# Reading a nanobody interface on a DUF669 protein

The surface this nanobody covers is a set of tyrosine-rich strands, edged by loops and dotted with charged side chains. It belongs to a DUF669 domain-containing protein from Veillonella seminalis.

Target sequence: MIQIKTDKRQGYMTDGGKKVPYGVYKCVVTAIGVDYTGNVPYFYLKVKVLTGEHRDEYINIYQAIDTGYGIWVVNRWLQALHDNISVEFKNYQSYTELIQTILATIKDKTVFTIDYQKDNVSLVKEG

Starting nanobody: DVQLQASGGGSVQAGGSLRLSCVASQNIYDFIYMGWYRQVPGSQRERVALIFGGGTRYAGSVEGRFTISRDNAKNSIYLQMNNLKPEDSAVYYCRALDEDSYWGQGTQVTVSS

Predicted starting complex, target first:
């Protein structure tokens, strides 16, 4: 059983702009999920860049979700991926089921614009 | 299929150091993340350290003593273990996550009093 800890902040992590530089890209989502291996659950988001110099390269984003802050961050991303429908954390089981439902809808087909910056990542559905 | 080869385990006295290595059969930069885990018989496998494209995370029990690193050119990650304690004795596993989980074989670390 995984419990949400007191609100110790650990910000989300990215690839640091080293392979795919920070910038704005058209992309599709290839993976979202929660890694429960070990004692801290991590949300992960992987996108594939569709156009330009970095076509077919990936951007990875990660956030621990064992705190309220981490869940708040991930809810913002899931809302964007889920047609701006509000997302609520109730428990880890239902959250993981929602994440998998979202992935099944968008994987490798729904095009997003990712604004990928050092301290701010956002996604907007195209069309 | 991803292959991971872990090495560098052994026996050492308390206070000593060891360095573990894990070589992947493919480019490691595209994995979601990689890490080191350890297991004592009869217990669940615990996360020791993670390495992301932009940083690292550690279990509280090893922070300040262990350092995870990577060398993308060698498709490898490492775990530098300093000031080892008997409670660090375990089988250590490397792992890569990319939707599926890929595990290396274990390497035994034994720390004597």
């Amino acid at each position: 059983m995984i419990q949400i800890k007191t609100d110790k902040r650990q910000g989300y992590m990215t690839d640091g702009g080293k392979k795919v530089p920070y910038g704005v890209y058209k992309c599709v989502v290839t993976a979202i999920g929660v890694d429960y291996t070990g004692n801290v659950p991590y949300f992960y988001l992987k996108v594939k860049v569709l156009t330009g110099e970095h076509r077919d390269e990936y951007i990875n984003i990660y956030q621990a979700i064992d705190t309220g802050y981490g869940i708040w961050v991930v809810n913002r991303w899931l809302q964007a991926l889920h047609d701006n429908i509000s997302v609520e954390f109730k428990n880890y089981q239902s959250y993981t089921e929602l994440i998998q439902t979202i992935l099944a809808t968008i994987k490798d087909k729904t095009v997003f614009t990712i604004d990928y910056q050092k301290d701010n990542v956002s996604l907007v559905k195209e069309g | 299929d991803v292959q991971l080869q872990a090495s560098g385990g052994g026996s050492v006295q308390a206070g000593g150091s060891l360095r573990l290595s894990c070589v992947a059969s493919q480019n490691i930069y595209d994995f979601i993340y990689m890490g080191w885990y350890r297991q004592v018989p009869g217990s669940q496998r615990e996360r020791v350290a993670l390495i992301f494209g932009g940083g690292t995370r550690y279990a509280g029990s090893v922070e300040g003593r262990f350092t995870i690193s990577r060398d993308n050119a060698k498709n490898s990650i490492y775990l530098q273990m300093n000031n080892l304690k008997p409670e660090d004795s375990a089988v250590y596993y490397c792992r890569a996550l990319d939707e599926d989980s890929y595990w290396g074989q274990g390497t035994q670390v034994t720390v004597s009093s």

Numbering runs sequentially along each chain, without an antibody scheme. All structures here are computed, so every effect on binding is a prediction, not a measurement.

At the start, the binder's CDR1 lies against target K19, Y44 and Y62, and CDR2 covers target M13, Y42 and Y62. CDR3 and part of the framework meet target D35 and T37. Each design is compared with the current lead, the best so far.

## 1. Positions 32, 52 and 97

We swap I to R at position 32, F to Y at position 52 and L to F at position 97. Predicted affinity decreases sharply. The original side chains touch target M13, D35, Y44 and Y62, but the variant has no reliable pose. Arginine may suit isoleucine's aromatic surroundings poorly, though no single swap can be blamed.

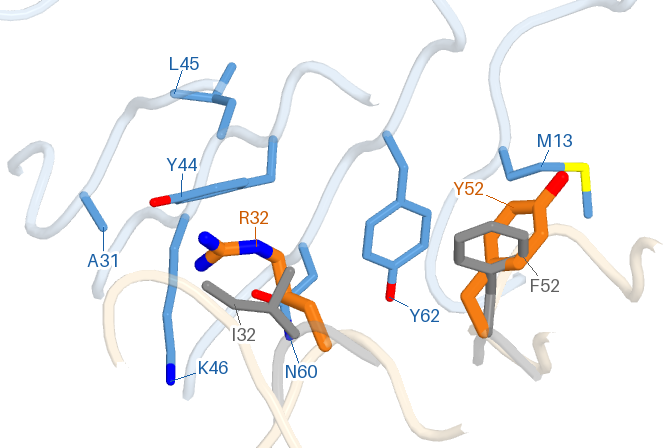
Swaps I to R at 32 and F to Y at 52, overlaid on the earlier pose near target Y44 and Y62, with old side chains gray, new ones orange and target residues blue. In every panel, a dashed line is a polar contact in that particular model; the description keeps to bonds found in a majority of the models.

## 2. Positions 31, 50 and 52

Swapping F to R at position 31, L to G at position 50 and F to L at position 52 is predicted to be highly deleterious. Binder F31 only grazes target N60, but L50 rests against target Y42, and F52 against target M13 and Y62. Shrinking both may remove hydrophobic support, although the variant's placement is too uncertain to tell.

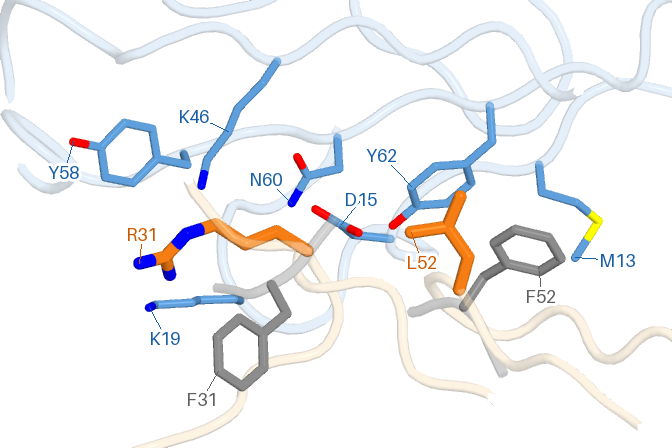
Swaps F to L at 52 and F to R at 31, overlaid on the earlier pose near target M13, N60 and Y62.

## 3. Position 54

With G to D at position 54, predicted affinity increases. Glycine's backbone hydrogen bond to target T14 gives way to aspartate's bonds with target Y22 and Y62. The binder shifts, and its I32 and Y33 leave target Y62. Tyrosine hydroxyls are good partners for a carboxylate, which may outweigh those losses. This becomes the current lead.

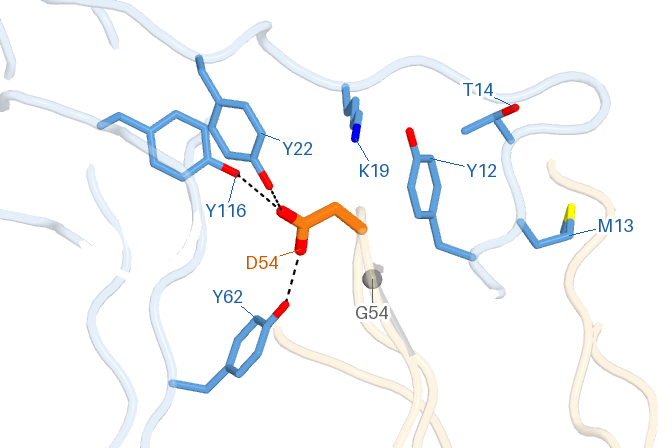
Swap G to D at 54, with target T14, Y22 and Y62.

## 4. Positions 53, 57 and 97

Next come G to E at position 53, R to D at position 57 and L to F at position 97. The modelled interface improves greatly, and all three carry forward.

Where glycine hardly reached target M13, binder E53 forms a salt bridge with target K18 and a hydrogen bond to the K19 backbone. Binder D57 hydrogen-bonds to target Y42, which arginine only brushed, and F97 keeps leucine's contacts with target D35 and Y44. Acid near the lysine loop plausibly helps, but the pose shifts and no swap is isolated.

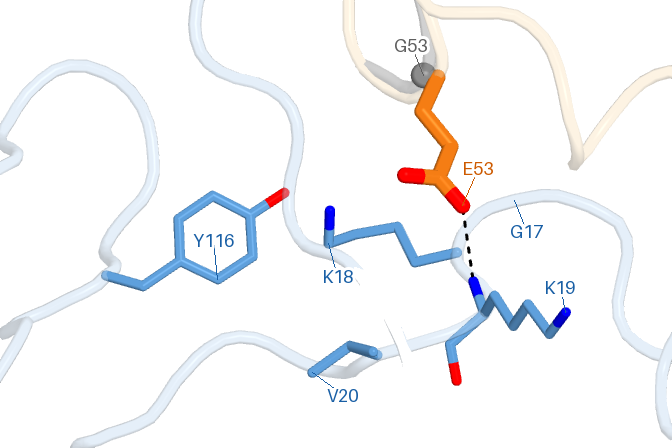
Swap G to E at 53 near target K18 and K19, with the old binder overlaid on the new pose.

## 5. Positions 29, 32 and 52

Y to E at position 29, I to F at position 32 and F to L at position 52 make a much poorer predicted binder. Glutamate loses the tyrosine's hold on target K18 and K19, despite its complementary charge. Binder F32 adds contact with target K46, but L52 loses target Y42, and the shifted pose breaks binder E53's salt bridge.

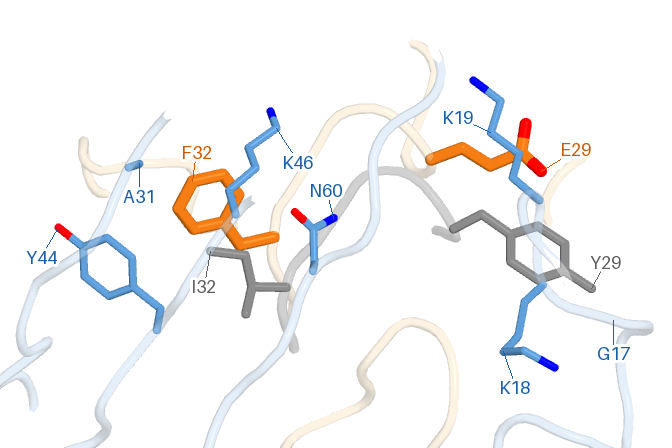
Swaps Y to E at 29 and I to F at 32, with target K18, K19, Y44 and K46.

## 6. Position 52

On its own, F to I at position 52 is predicted to be harmful. Phenylalanine spans target Y42 and Y62, whereas isoleucine touches target N60 and Y62. The binder moves, and its E53 loses the salt bridge to target K18. A flat ring probably seats CDR2 better than an aliphatic side chain does.

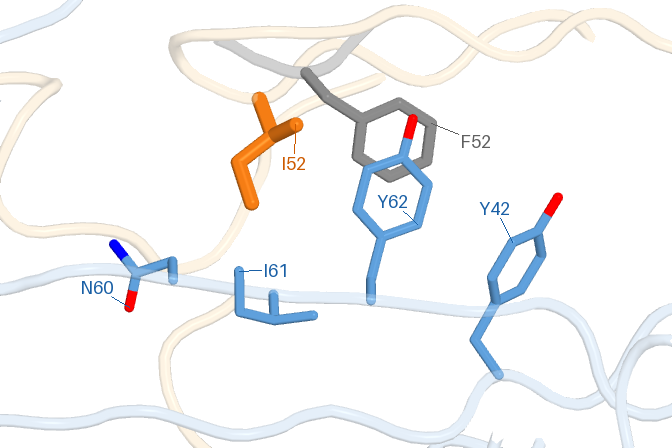
Swap F to I at 52, with target Y42, N60 and Y62.

## 7. Position 99

Swapping E to R at position 99 is predicted to be neutral. Both side chains touch target A31, and arginine also reaches target Y44. Charge seems to matter little at this CDR3 position. The current lead keeps glutamate.

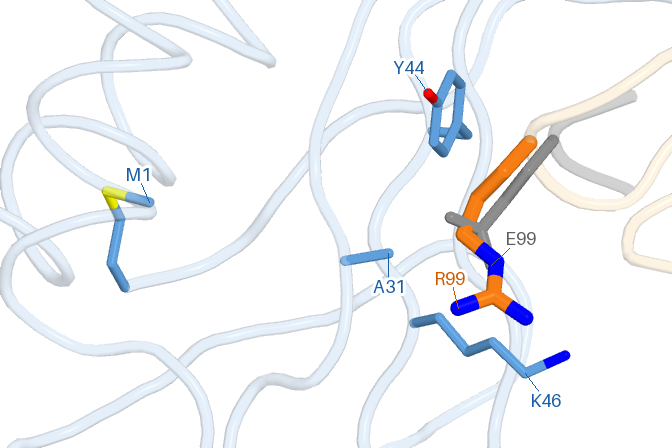
Swap E to R at 99, with target A31 and Y44.

## 8. Positions 33, 52 and 55

Together, Y to V at position 33, F to Y at position 52 and G to Q at position 55 are predicted to be beneficial. They enter the current lead.

Valine gives up tyrosine's hydrogen bond to target D35 and settles against target Y62, which binder I32 also regains. Binder Y52 keeps target Y62 but leaves Y42, while Q55 skims target K118 where glycine skimmed Y62. Binder E53 now bonds to target Y116, and D54 takes over the salt bridge to target K18. A closer fit around target Y62 may explain the shared gain.

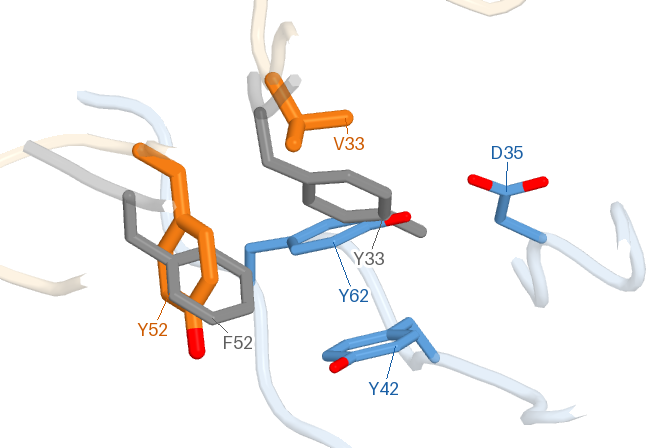
Swaps Y to V at 33 and F to Y at 52, with target D35, Y42 and Y62.

## 9. Position 57

Reversing D to R at position 57 is predicted to be harmless. Aspartate's hydrogen bond to target Y42 becomes a glancing contact, and the pose shifts. The current lead keeps aspartate, but that bond appears dispensable, suggesting that design 4 owed more to its other swaps.

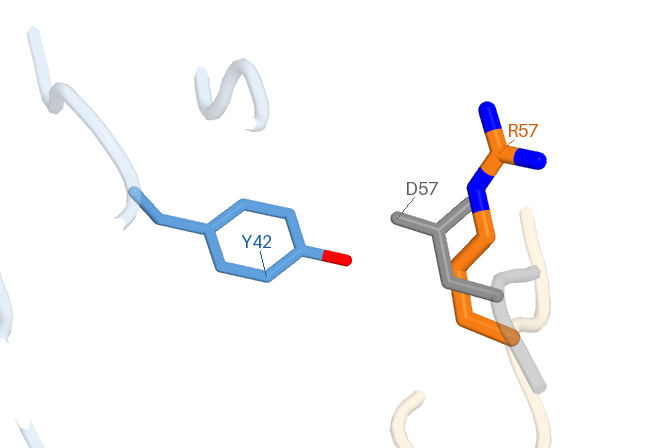
Swap D to R at 57, with target Y42.

## 10. Positions 52, 54 and 101

After Y to L at position 52, D to M at position 54 and S to N at position 101, the modelled interface deteriorates. Leucine still meets target Y62, and asparagine turns a faint contact with target T37 into a hydrogen bond. Methionine touches target Y22 but loses aspartate's bonds to it and to K18. That loss or the missing ring at 52 could be responsible.

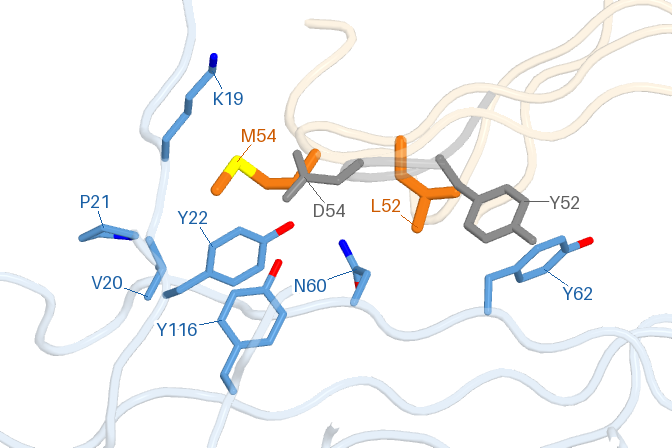
Swaps D to M at 54 and Y to L at 52, with target Y22 and Y62.

## 11. Positions 53, 54 and 56

With E to H at position 53, D to Q at position 54 and T to E at position 56, predicted affinity is about unchanged. Histidine bonds to the target N60 backbone instead of Y116. Glutamine rests against target Y22 without the K18 salt bridge, and binder E56 loses threonine's contact with target Y12. Neither acid at 53 or 54 seems essential in this combination. The current lead stands.

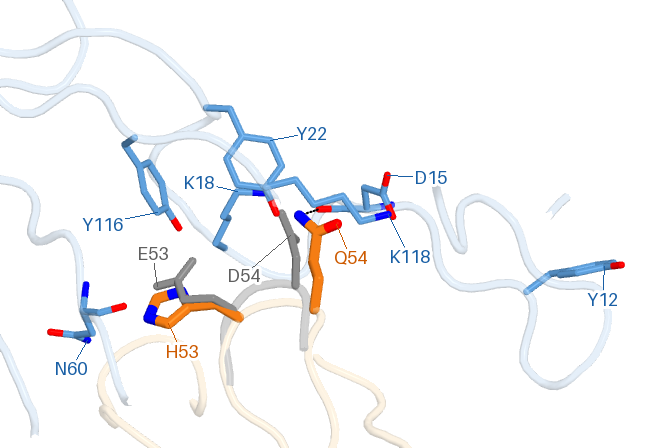
Swaps D to Q at 54 and E to H at 53, with target K18, Y22, N60 and Y116.

## 12. Position 95

A single swap, R to L at position 95, is predicted to be severely deleterious. Arginine forms a salt bridge with target D35 and a hydrogen bond with target T37. Leucine still touches T37 but can make neither bond, probably leaving the target's carboxylate poorly compensated. Small gains elsewhere do not offset this.

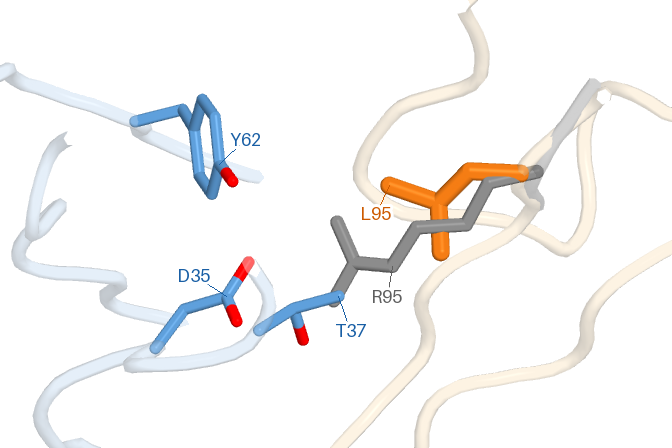
Swap R to L at 95, with target D35 and T37.

## 13. Positions 53, 54 and 97

We swap E to S at position 53, D to S at position 54 and F to L at position 97, and predicted affinity decreases steeply. Binder S53 trades target Y116 for the N60 backbone, while S54 loses the bonds to target K18 and Y22. Leucine keeps phenylalanine's partners, target D35 and Y44. Since design 11 tolerates losing both acids, reduced side-chain size may be the problem.

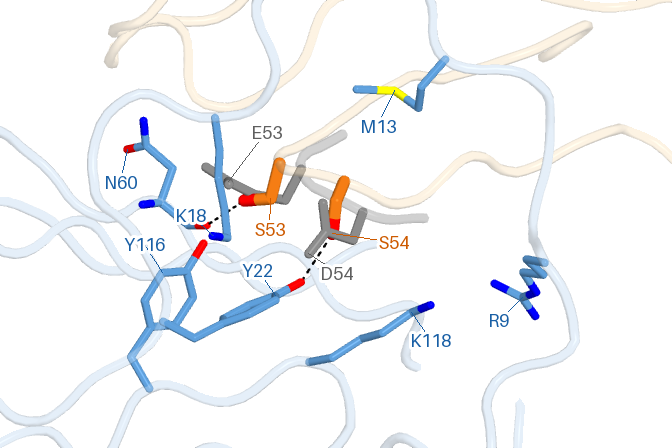
Swaps E to S at 53 and D to S at 54, with target K18, Y22, N60 and Y116.

## 14. Positions 29, 33 and 97

Combining Y to F at position 29, V to Y at position 33 and F to L at position 97 gives a far poorer predicted binder. Positions 29 and 97 keep their partners, and binder Y33 regains its hydrogen bond to target D35. However, the pose shifts and binder I32 leaves target Y62. These contacts do not readily explain so large a drop.

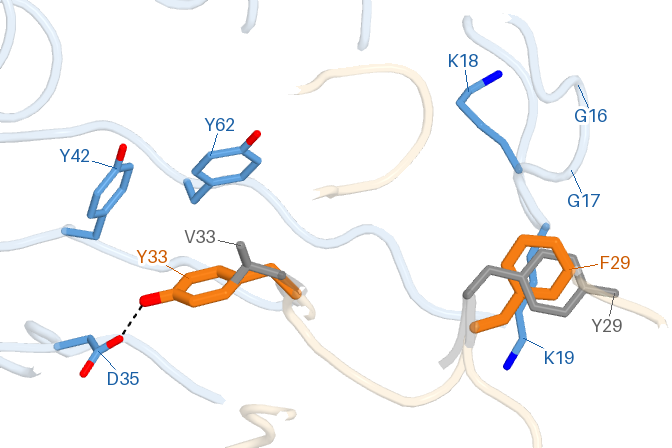
Swaps Y to F at 29 and V to Y at 33, with target K18, K19, D35 and Y62.

## 15. Positions 32, 54 and 95

The swaps I to L at position 32, D to F at position 54 and R to K at position 95 are predicted to be harmful. Leucine and lysine preserve their predecessors' contacts, including the salt bridge to target D35. Phenylalanine spreads across target M13, K19 through Y22, and Y116, but forfeits aspartate's polar bonds. Broader contact need not mean stronger predicted binding.

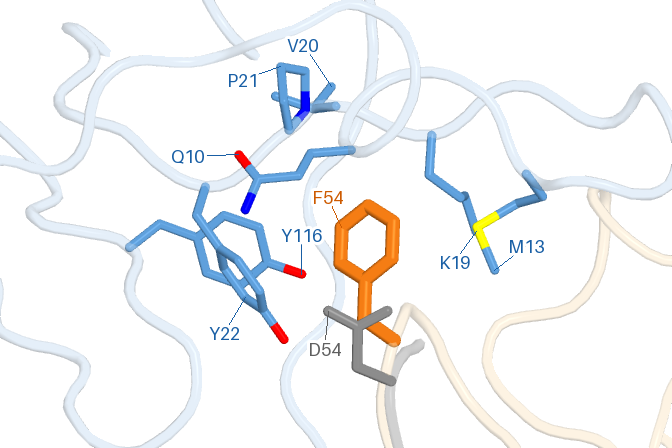
Swap D to F at 54, with target M13, P21, Y22 and Y116.

## 16. Positions 32, 33 and 54

With I to F at position 32, V to Y at position 33 and D to S at position 54, the modelled interface deteriorates badly. Binder F32 trades target Y62 for K46, Y33 bonds to target D35, and S54 loses its predecessor's bonds to target K18 and Y22. Binder D98 also loses its salt bridge to target K46. Two adjacent rings may crowd CDR1, shifting the pose.

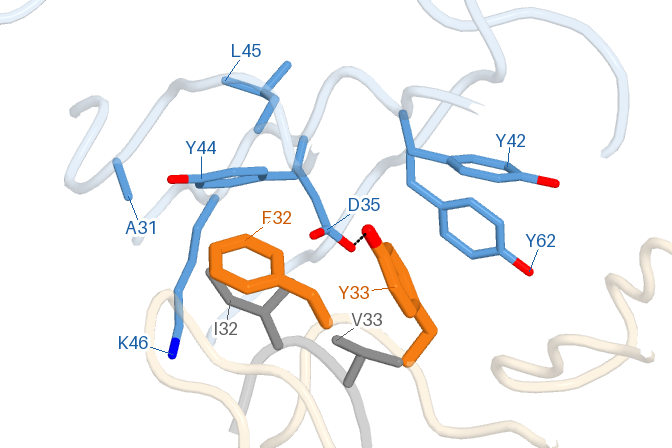
Swaps I to F at 32 and V to Y at 33, with target D35, Y44, K46 and Y62.

## 17. Positions 29, 56 and 57

Predicted affinity decreases greatly with Y to E at position 29, T to H at position 56 and D to Y at position 57. Glutamate retains target K19 but loses G17 and K18. Histidine leaves target Y12, and binder Y57 touches target Y42 without aspartate's hydrogen bond. Positions 56 and 57 tolerated other swaps, so suspicion falls on the lost ring at 29.

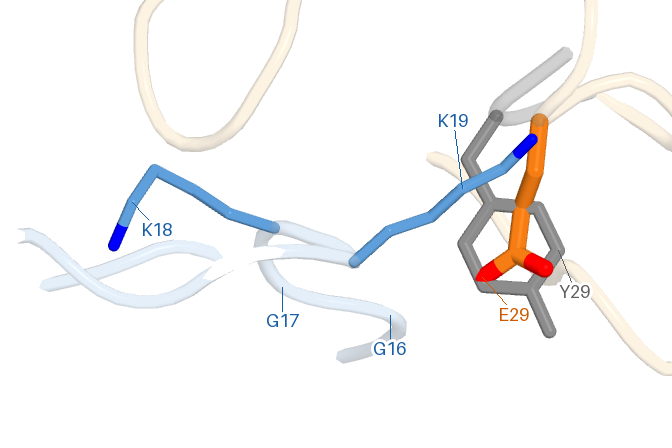
Swap Y to E at 29, with target G17, K18 and K19.

## What this target wants

Design 8 is the best overall, a far better predicted binder than the start, with a confidently modelled interface. It carries V33, Y52, E53, D54, Q55, D57 and F97.

Its sequence: DVQLQASGGGSVQAGGSLRLSCVASQNIYDFIVMGWYRQVPGSQRERVALIYEDQTDYAGSVEGRFTISRDNAKNSIYLQMNNLKPEDSAVYYCRAFDEDSYWGQGTQVTVSS

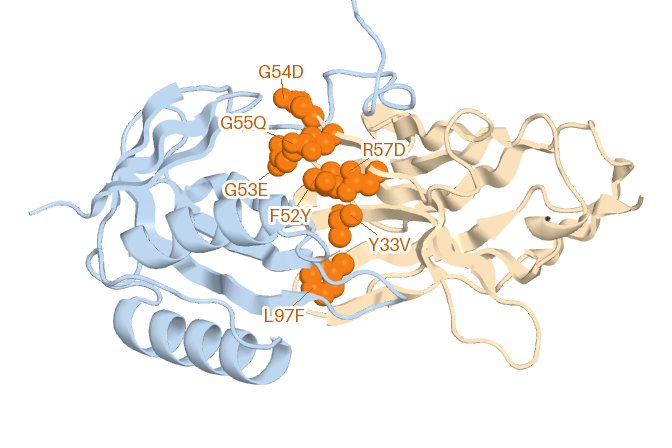
The final complex, with the target pale blue, the binder pale orange and side chains that differ from the start as orange spheres.

The predictions most clearly favor arginine at binder position 95, facing target D35 and T37, and an aromatic ring at 52, against target Y62. At 54 they favor aspartate near target K18 and Y22, although glutamine is tolerated in one combination.

Grouped swaps suggest, less firmly, keeping binder Y29 along the lysine loop, compact I32 and V33 at the target's tyrosines, a sizeable polar residue at 53, and F97 against target D35 and Y44. Binder positions 57 and 99 tolerate charge reversal.

The predictions disfavor aliphatic replacements at 52 or 95. They also weigh against combinations that put glutamate at 29, extra bulk at 32 or 33, or serine or a hydrophobic side chain at 54.